The binder covers a patch on a hydrolase from Chloroflexota where a loop runs into a helix beside a strand, exposing several aromatic side chains. The target sequence, possibly one domain of the protein, is: MNSLEQNSLCIDLDGTLAEITDDYSSAPPMPGAADALRTLRFNGWKIIIFTARHFNHWEITTRWLNDNHFEYDQLVFGKPTARFYIDDRGINFNGDWDSTVTKLINTSQ

The starting binder is an antibody Fv, numbered sequentially along each chain: VH: QVQLVQSGAEVKKPGASVKVSCKASGYTFTDAGMSWVRQAPGQGLEWMGVILPKGKAYYAQKLQGRVTMTTDTSTSTAYMELRSLRSDDTAVYYCARYISNKLDVWGQGTTVTVSS VL: DIQMTQSPSSLSASVGDRVTITCRASEDIGDYLSWYQQKPGKAPKLLIYAADNLETGVPSRFSGSGSGTDFTLTISSLQPEDFATYYCQQTSGDITFGQGTKLEIK

Here is the predicted structure of the unmutated complex.
């Protein structure tokens, strides 16, 4: 595992940074999400947003991220839509960004 | 005025690689993506892929593994490299600006001929 | 990939005629459909985007319609400069083009 893999987070968009809605442009941001990403980046994490959205939504998605003050290093489209994701590096998002940030900062130290 | 100017014609042998450049002017380069489209003689348009701002490229499934798309923001230039060339890769290669789900401005085209 | 099928493959028409070209998608693409004009030896030129929006600088005799799987490009009064091949293109998934329609002016 190289240093980039140890210092990076791959974070979902819909249901994690944005509430799931029918209209991407008006989705409410998840409480504390933008501050969470900023804190994680300050603590040395590279933020990769990985979304199931197709790249044809890149402008709406980028505009929404900017308008809601999300800071990130990379935006990647085309995550396969699935009921569950099984991964040995997975962290289940519980809806609480404050506790999630605390866990991640403790892990990196 | 928005303009895309491509590199000149190439003649290659099978198994070689080709890298075509596309220099953009007249807009903020990082505000739009760049798509690549090719057209074999007498044939229709074939999408090859797109590279978006912040450096992620998405390729047509049939070309996955043989194509690499990159950009140099300091020179406002997009690149498309196609490797392991075959005779059926002979085509005119176009770059086109990708914004608002349309290809609104096209380069003049670059002819690549692959022959033994 | 989403397949785009144009009809007809070619046609001949006279100046002043109303011309209709159709495009069918293999699955629902909403309004993520564009039309391009290509003259021999030239790059394609965007005419219509989002199924029915006329690109700036394109003559008003061009119009688009449809949604879902069935789309139409119409030229209301054919002009000599409209001799070209026309392509539809979807952006609902990985981009694909129709096979093209060659329009010849009698």
């Amino acid at each position: 595992m190289n240093s980039l893999e140890q210092n990076s987070l791959c974070i979902d968009l819909d249901g994690t940074l944005a509430e799931i809605t029918d209209d991407y442009s008006s989705a409410p941001p998840m409480p504390g999400a933008a501050d969470a990403l900023r804190t994680l980046r300050f603590n040395g994490w590279k933020i990769i947003i990985f979304t199931a959205r197709h790249f044809n939504h890149w402008e709406i998605t980028t505009r929404w991220l900017n308008d809601n003050h999300f800071e990130y290093d990379q935006l990647v489209f085309g995550k396969p839509t699935a009921r569950f994701y099984i991964d040995d590096r997975g962290i289940n998002f519980n809806g609480d960004w404050d506790s999630t940030v605390t866990k991640l900062i403790n892990t990196s130290q | 005025q928005v303009q895309l100017v491509q590199s000149g014609a190439e003649v290659k042998k099978p198994g070689a690689s080709v890298k075509v450049s596309c220099k953009a002017s007249g807009y903020t380069f990082t505000d739009a993506g760049m798509s690549w489209v090719r057209q074999a003689p007498g044939q229709g348009l074939e999408w090859m892929g797109v590279i978006l701002p912040k450096g992620k490229a998405y390729y047509a499934q049939k070309l996955q593994g043989r194509v690499t798309m990159t950009t140099d923001t300091s020179t406002s230039t997009a690149y498309m490299e196609l490797r392991s060339l075959r005779s059926d890769d002979t085509a005119v290669y176009y770059c086109a600006r990708y914004i608002s789900n349309k290809l609104d401005v096209w380069g003049q085209g670059t002819t690549v001929t692959v022959s033994s | 990939d989403i397949q785009m099928t144009q009809s007809p493959s070619s046609l001949s028409a006279s100046v002043g005629d109303r011309v209709t070209i159709t495009c069918r998608a293999s699955e629902d693409i909403g309004d993520y459909l564009s039309w391009y004009q290509q003259k021999p030896g030239k790059a394609p030129k965007l005419l219509i985007y989002a199924a029915d929006n006329l690109e700036t600088g394109v003559p008003s005799r061009f119009s688009g319609s449809g949604s879902g799987t069935d789309f139409t490009l119409t030229i209301s009064s054919l002009q000599p400069e409209d001799f070209a091949t026309y392509y539809c293109q979807q952006t609902s998934g990985d981009i694909t083009f129709g096979q093209g329609t060659k329009l010849e002016i009698k």

All structures and binding effects here are model predictions, and experiments might show otherwise.

At the start, VH W47, V50, L52, P53, Y58 and Y98 pack around the target's F55, W58 and F77. VH S100 and N101 and VL T91, S92 and D94 hydrogen-bond to the target's H54, N56 and E59.

The first trial pairs VH K56M with VL G30E, and this binder is predicted to outperform the starting design. In CDR-H2, methionine packs on the target's V76 as lysine did, while VH K54 stops packing on the target's Y72. VL position 30 has no steady contact either way. An uncharged chain may suit valine better, but neither mutation can be credited alone. Both carry forward as the running best.

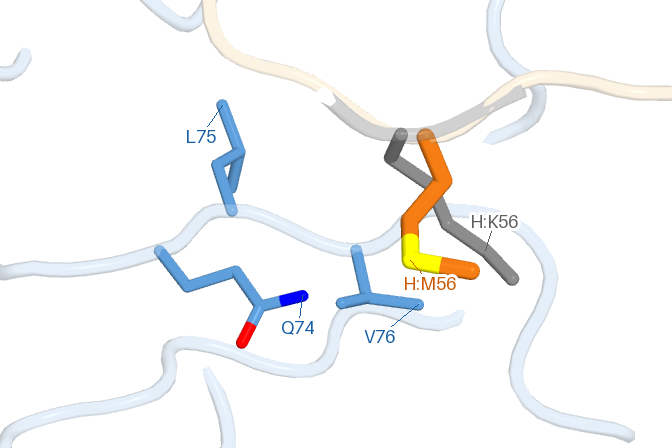
VH K56M near the target's Q74, L75 and V76, with the old side chain gray, the new one orange and target residues blue. Throughout, dashed lines are the polar contacts of just the one model drawn; some don't hold up in repeat predictions, and the text doesn't count them.

VL S92A is likely a wash for predicted binding. This CDR-L3 residue hydrogen-bonds to the target's N56 through its backbone, which alanine also does, so the hydroxyl seems dispensable.

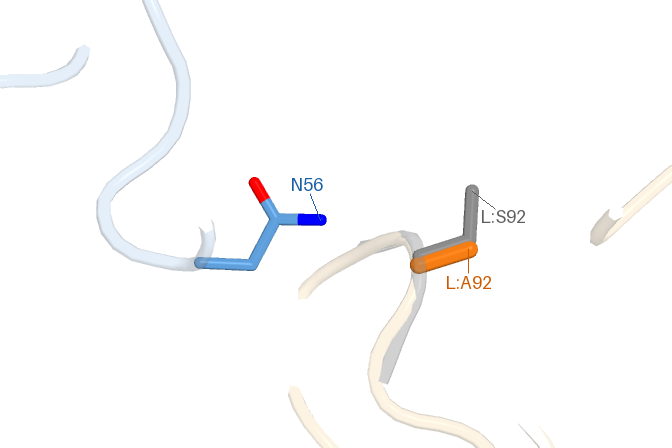
VL S92A near the target's N56.

Were the binder to take on VL Y32R, the expected result would be essentially no change in binding. Tyrosine and arginine both only graze the target's N56 and H57 from CDR-L1, probably too lightly for their chemistry to matter.

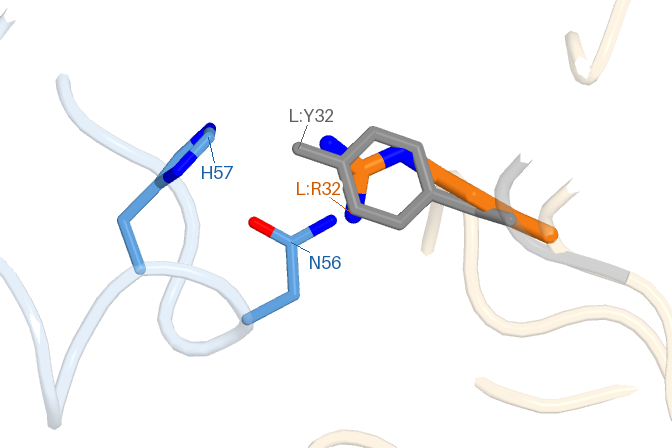
VL Y32R near the target's N56 and H57.

In complex with the target, the VH M56R variant is predicted to bind less favorably than the running best. Arginine still packs on the target's V76, and VH K54 even gains a backbone hydrogen bond with the target's L75. The contacts do not explain the loss, though a positive charge may be unwelcome beside valine.

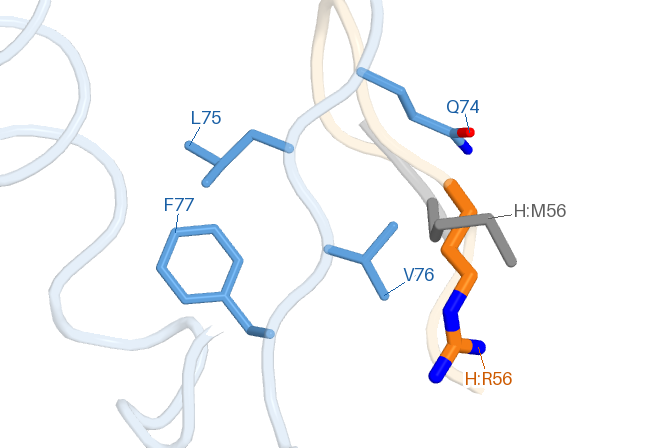
VH M56R near the target's Q74, L75, V76 and F77.

Next the binder carries VH A32S and VL D94G, and it is predicted to underperform the running best. VH position 32 skims the target's W58 either way. VL G94 bonds through its backbone to the target's H54 and N56, but the aspartate's side-chain bond to H54 is gone, as is the bond from VL S92 to N56. These losses are a plausible cause, though the two mutations are not separated.

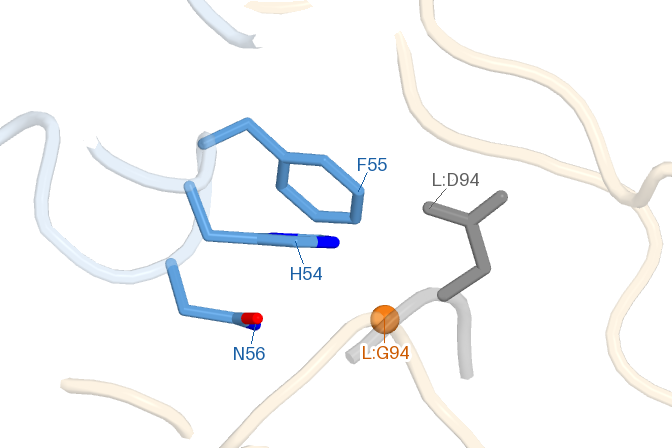
VL D94G near the target's H54, F55 and N56.

VH I99L with VL Y32F is likely to leave modelled binding about where it is. The leucine, in CDR-H3, brushes the target's W58 as well as the E59 that isoleucine brushed. The phenylalanine keeps a faint contact with the target's N56 and loses the one with H57. Both swaps are conservative and peripheral, which may explain the tolerance.

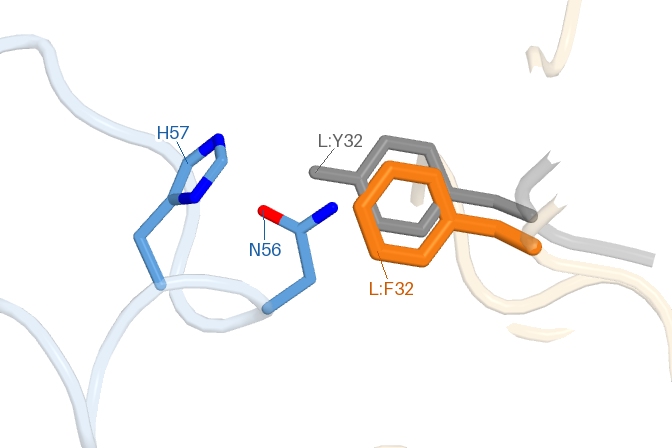
VL Y32F near the target's N56 and H57.

With VL D94F, the predicted result would be a loss of binding. Phenylalanine packs on the target's F55, and VH K54 regains contact with the target's Y72, but both hydrogen bonds from VL position 94 to the target's H54 vanish. Together with the glycine variant, this suggests that the aspartate's bond to the histidine is worth more than added aromatic packing.

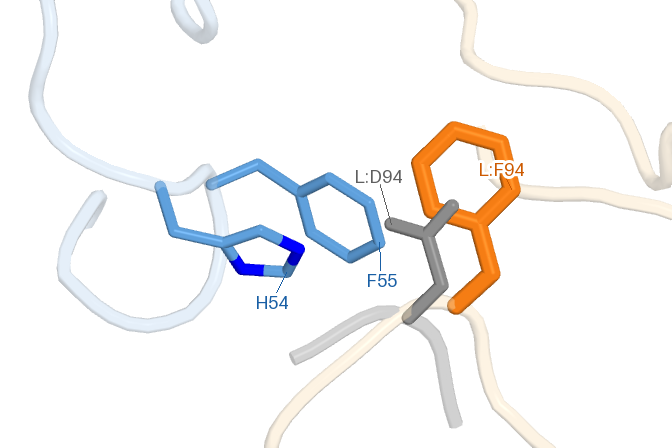
VL D94F near the target's H54 and F55.

The VH L52H variant is computed to bind far less favorably than the running best. Leucine in CDR-H2 packs on both W58 and F77 of the target. Histidine packs on W58 and hydrogen-bonds to it, but loses F77, while VH P53 and Y98 both stop packing on W58. A flat, polar ring apparently disrupts a hydrophobic cluster that leucine fits.

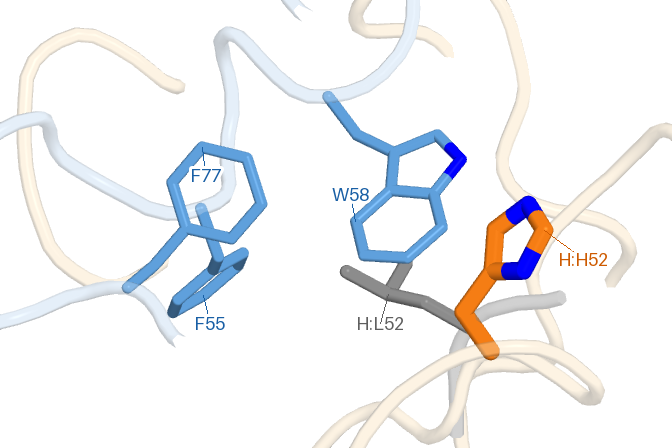
VH L52H near the target's F55, W58 and F77.

The binder carrying VH K54G is predicted to outperform the running best. Neither the lysine nor the glycine holds a steady target contact here, so contacts offer no explanation. Glycine may ease the turn of CDR-H2, or shedding a positive charge may help. The mutation joins the running best.

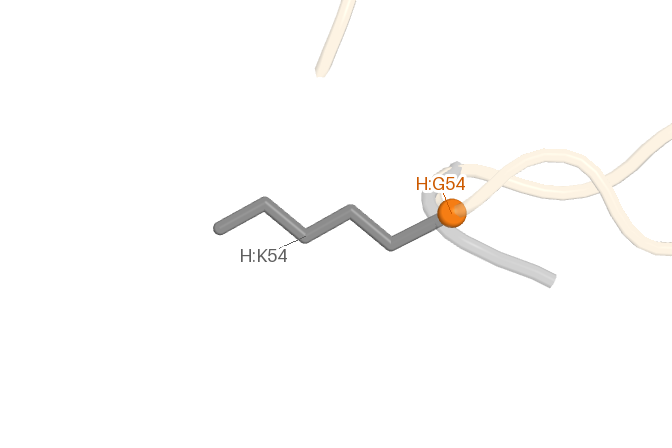
VH K54G, with no target residue close enough to be drawn.

VH G33K is likely a setback for predicted binding. Glycine in CDR-H1 lies at the edge of the target's W58, whereas lysine packs on that ring and forms a salt bridge with the target's E59. Neighbors gain contacts too, including a hydrogen bond from VH Y98 to the target's N56. However, Y98 stops packing on the target's F55 and W58, and VH S100 loses a hydrogen bond to E59. The long side chain seems to displace better interactions than it supplies.

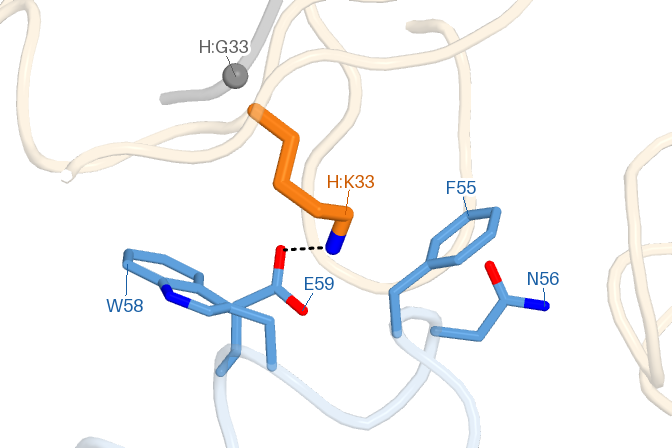
VH G33K near the target's F55, N56, W58 and E59.

Were the binder to take on VL T91S, no real change in binding would be expected. The CDR-L3 backbone bonds to the target's N56 with either residue, so threonine's methyl group appears to add little.

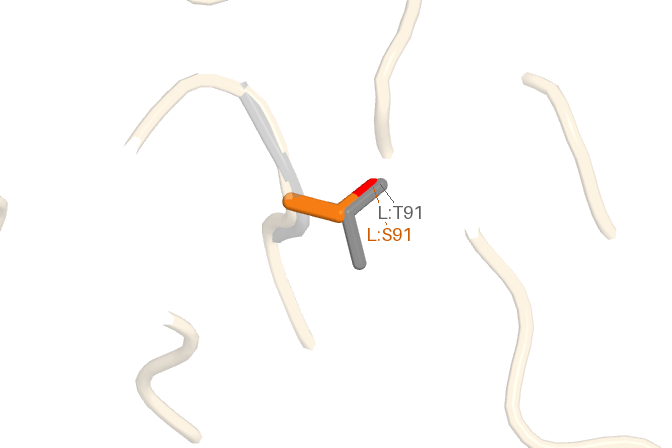
VL T91S, with no target residue close enough to be drawn.

In the modelled complex, the VH M56N variant is predicted to bind about as favorably as the running best. Methionine, which now packs on the target's Q74 as well as V76, gives way to an amide that hydrogen-bonds to Q74 and to the backbone of the target's L75. Polar bonds apparently make up for the lost packing along this strand. Methionine stays.

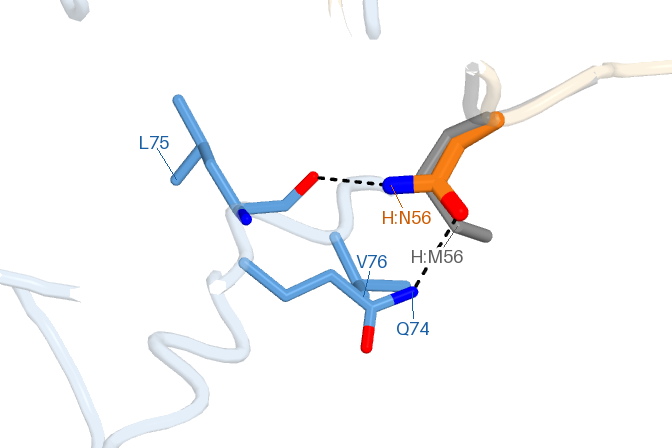
VH M56N near the target's Q74, L75 and V76.

Here the binder carries VH D31E and VH Y98Q, and it is predicted to fall far short of the running best. Position 31 hardly reaches the target's W58 with either acid. At position 98 in CDR-H3, tyrosine packs on the target's F55 and W58, while glutamine only grazes them. Losing that broad ring is the likelier cause, although no trial isolates it.

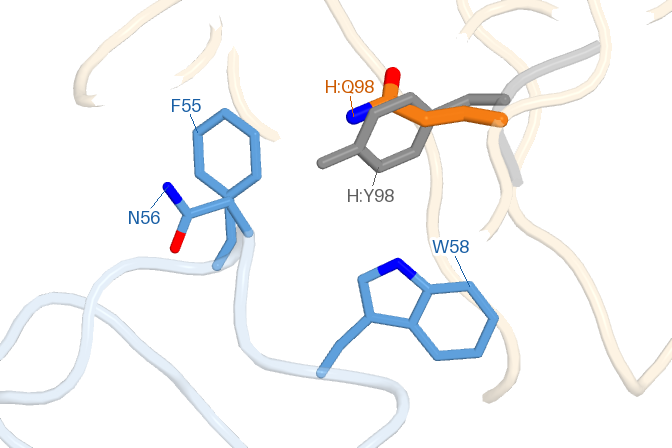
VH Y98Q near the target's F55, N56 and W58.

VH G33R is likely a step back in modelled binding. Unlike glycine, arginine packs on the target's W58, forms a salt bridge with E59 and bonds to the backbone of F55. Yet, as with lysine, VH Y98 loses its packing on W58 and VH S100 loses a bond to E59. There seems to be too little room here for a long basic side chain.

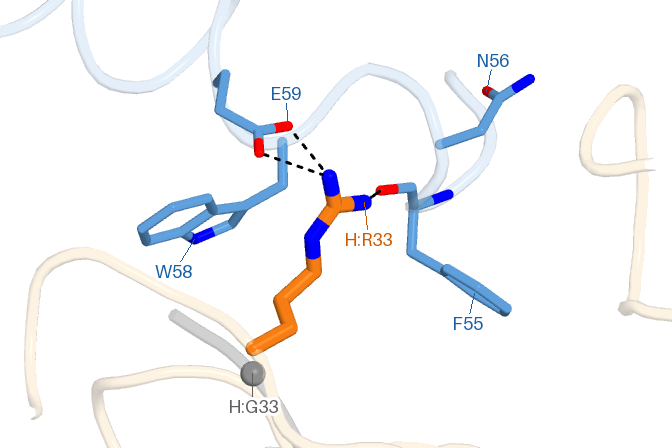
VH G33R near the target's F55, N56, W58 and E59.

With VL T91H, the expected result would be much the same binding. Histidine keeps the backbone hydrogen bond to the target's N56, as threonine and serine do, suggesting that this position works mainly through its main chain.

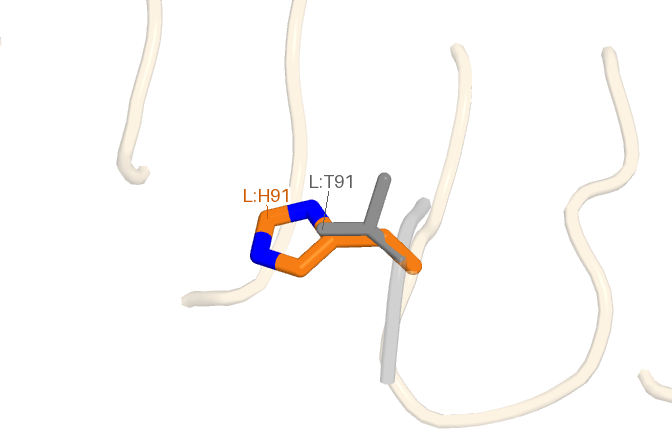
VL T91H, with no target residue close enough to be drawn.

The VH P53F variant is predicted to bind less favorably than the running best. Proline packs on the target's W58, but the larger phenylalanine scarcely meets it, and VH S100 loses a hydrogen bond to the target's E59. Proline's compact ring may fit the tryptophan better and help hold CDR-H2 in shape.

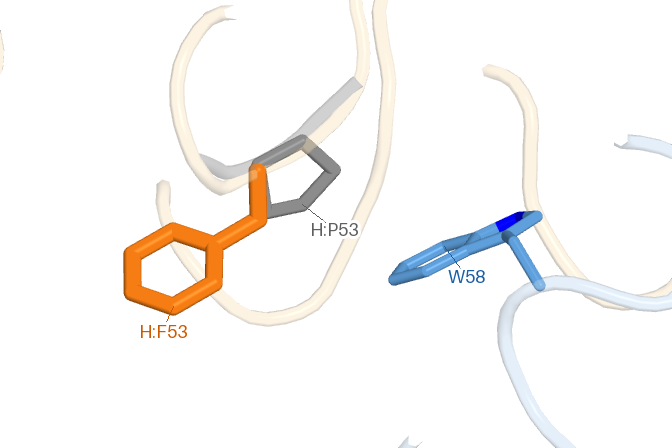
VH P53F near the target's W58.

The binder carrying VH S100D is predicted to roughly match the running best. Serine in CDR-H3 bonds to the target's E59 through both backbone and side chain. Aspartate keeps only the backbone bond and sets a negative charge near the glutamate. The contacts do not show why that repulsion costs so little.

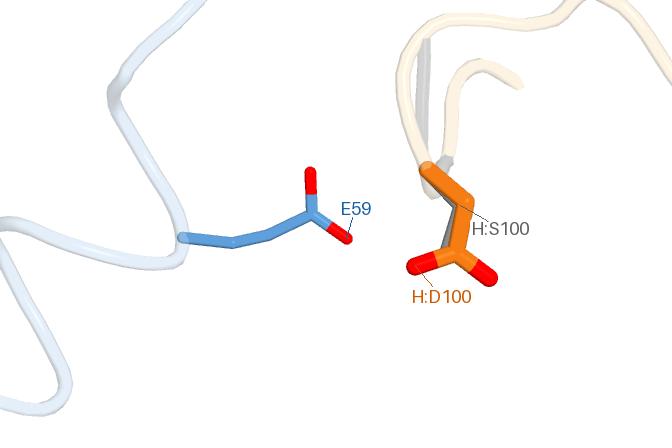
VH S100D near the target's E59.

VH S100T is likely a wash for predicted binding. Threonine also gives up the side-chain bond to the target's E59 and keeps the backbone one. As with aspartate, the backbone bond appears to suffice.

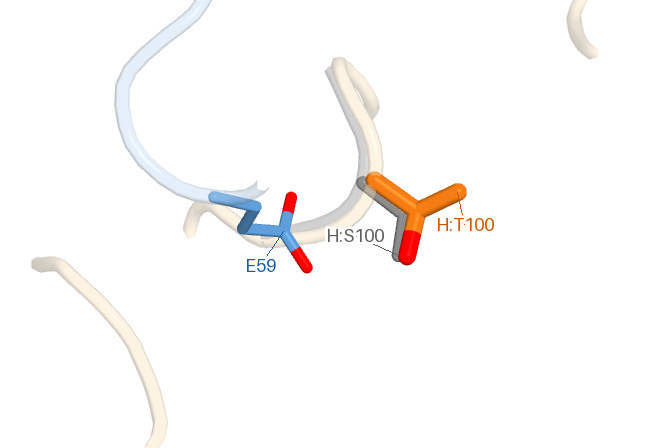
VH S100T near the target's E59.

The best design overall carries VH K54G, VH K56M and VL G30E. It is predicted to bind far better than the starting design, with a confidently modelled interface. Its sequence is: VH: QVQLVQSGAEVKKPGASVKVSCKASGYTFTDAGMSWVRQAPGQGLEWMGVILPGGMAYYAQKLQGRVTMTTDTSTSTAYMELRSLRSDDTAVYYCARYISNKLDVWGQGTTVTVSS VL: DIQMTQSPSSLSASVGDRVTITCRASEDIEDYLSWYQQKPGKAPKLLIYAADNLETGVPSRFSGSGSGTDFTLTISSLQPEDFATYYCQQTSGDITFGQGTKLEIK

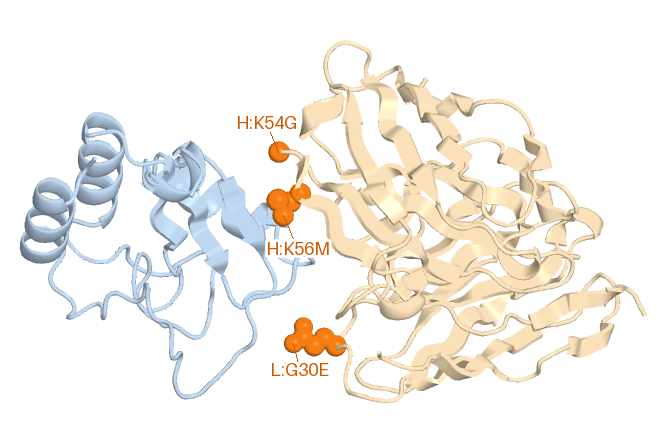
The final complex, with the target pale blue, the binder pale orange and the side chains that differ from the start as orange spheres.

The predictions favor a binder that fits closely around the target's F55, W58 and F77. That means leucine at VH 52, compact proline at VH 53 and probably an aromatic ring at VH 98, supported by VH W47, V50 and Y58, which were never varied. They also favor aspartate at VL 94 facing the target's H54, glycine at VH 33 and 54, and an uncharged residue, methionine or asparagine, at VH 56 beside the target's Q74 to V76. VL 91, VL 92 and VH 100 tolerate the side chains tried, with their backbone bonds to the target's N56 and E59 intact.

The predictions disfavor histidine at VH 52, phenylalanine at VH 53 or VL 94, arginine at VH 56, and long basic residues at VH 33. On this surface, a new salt bridge or hydrogen bond is not expected to pay for disturbing the packing around the target's W58.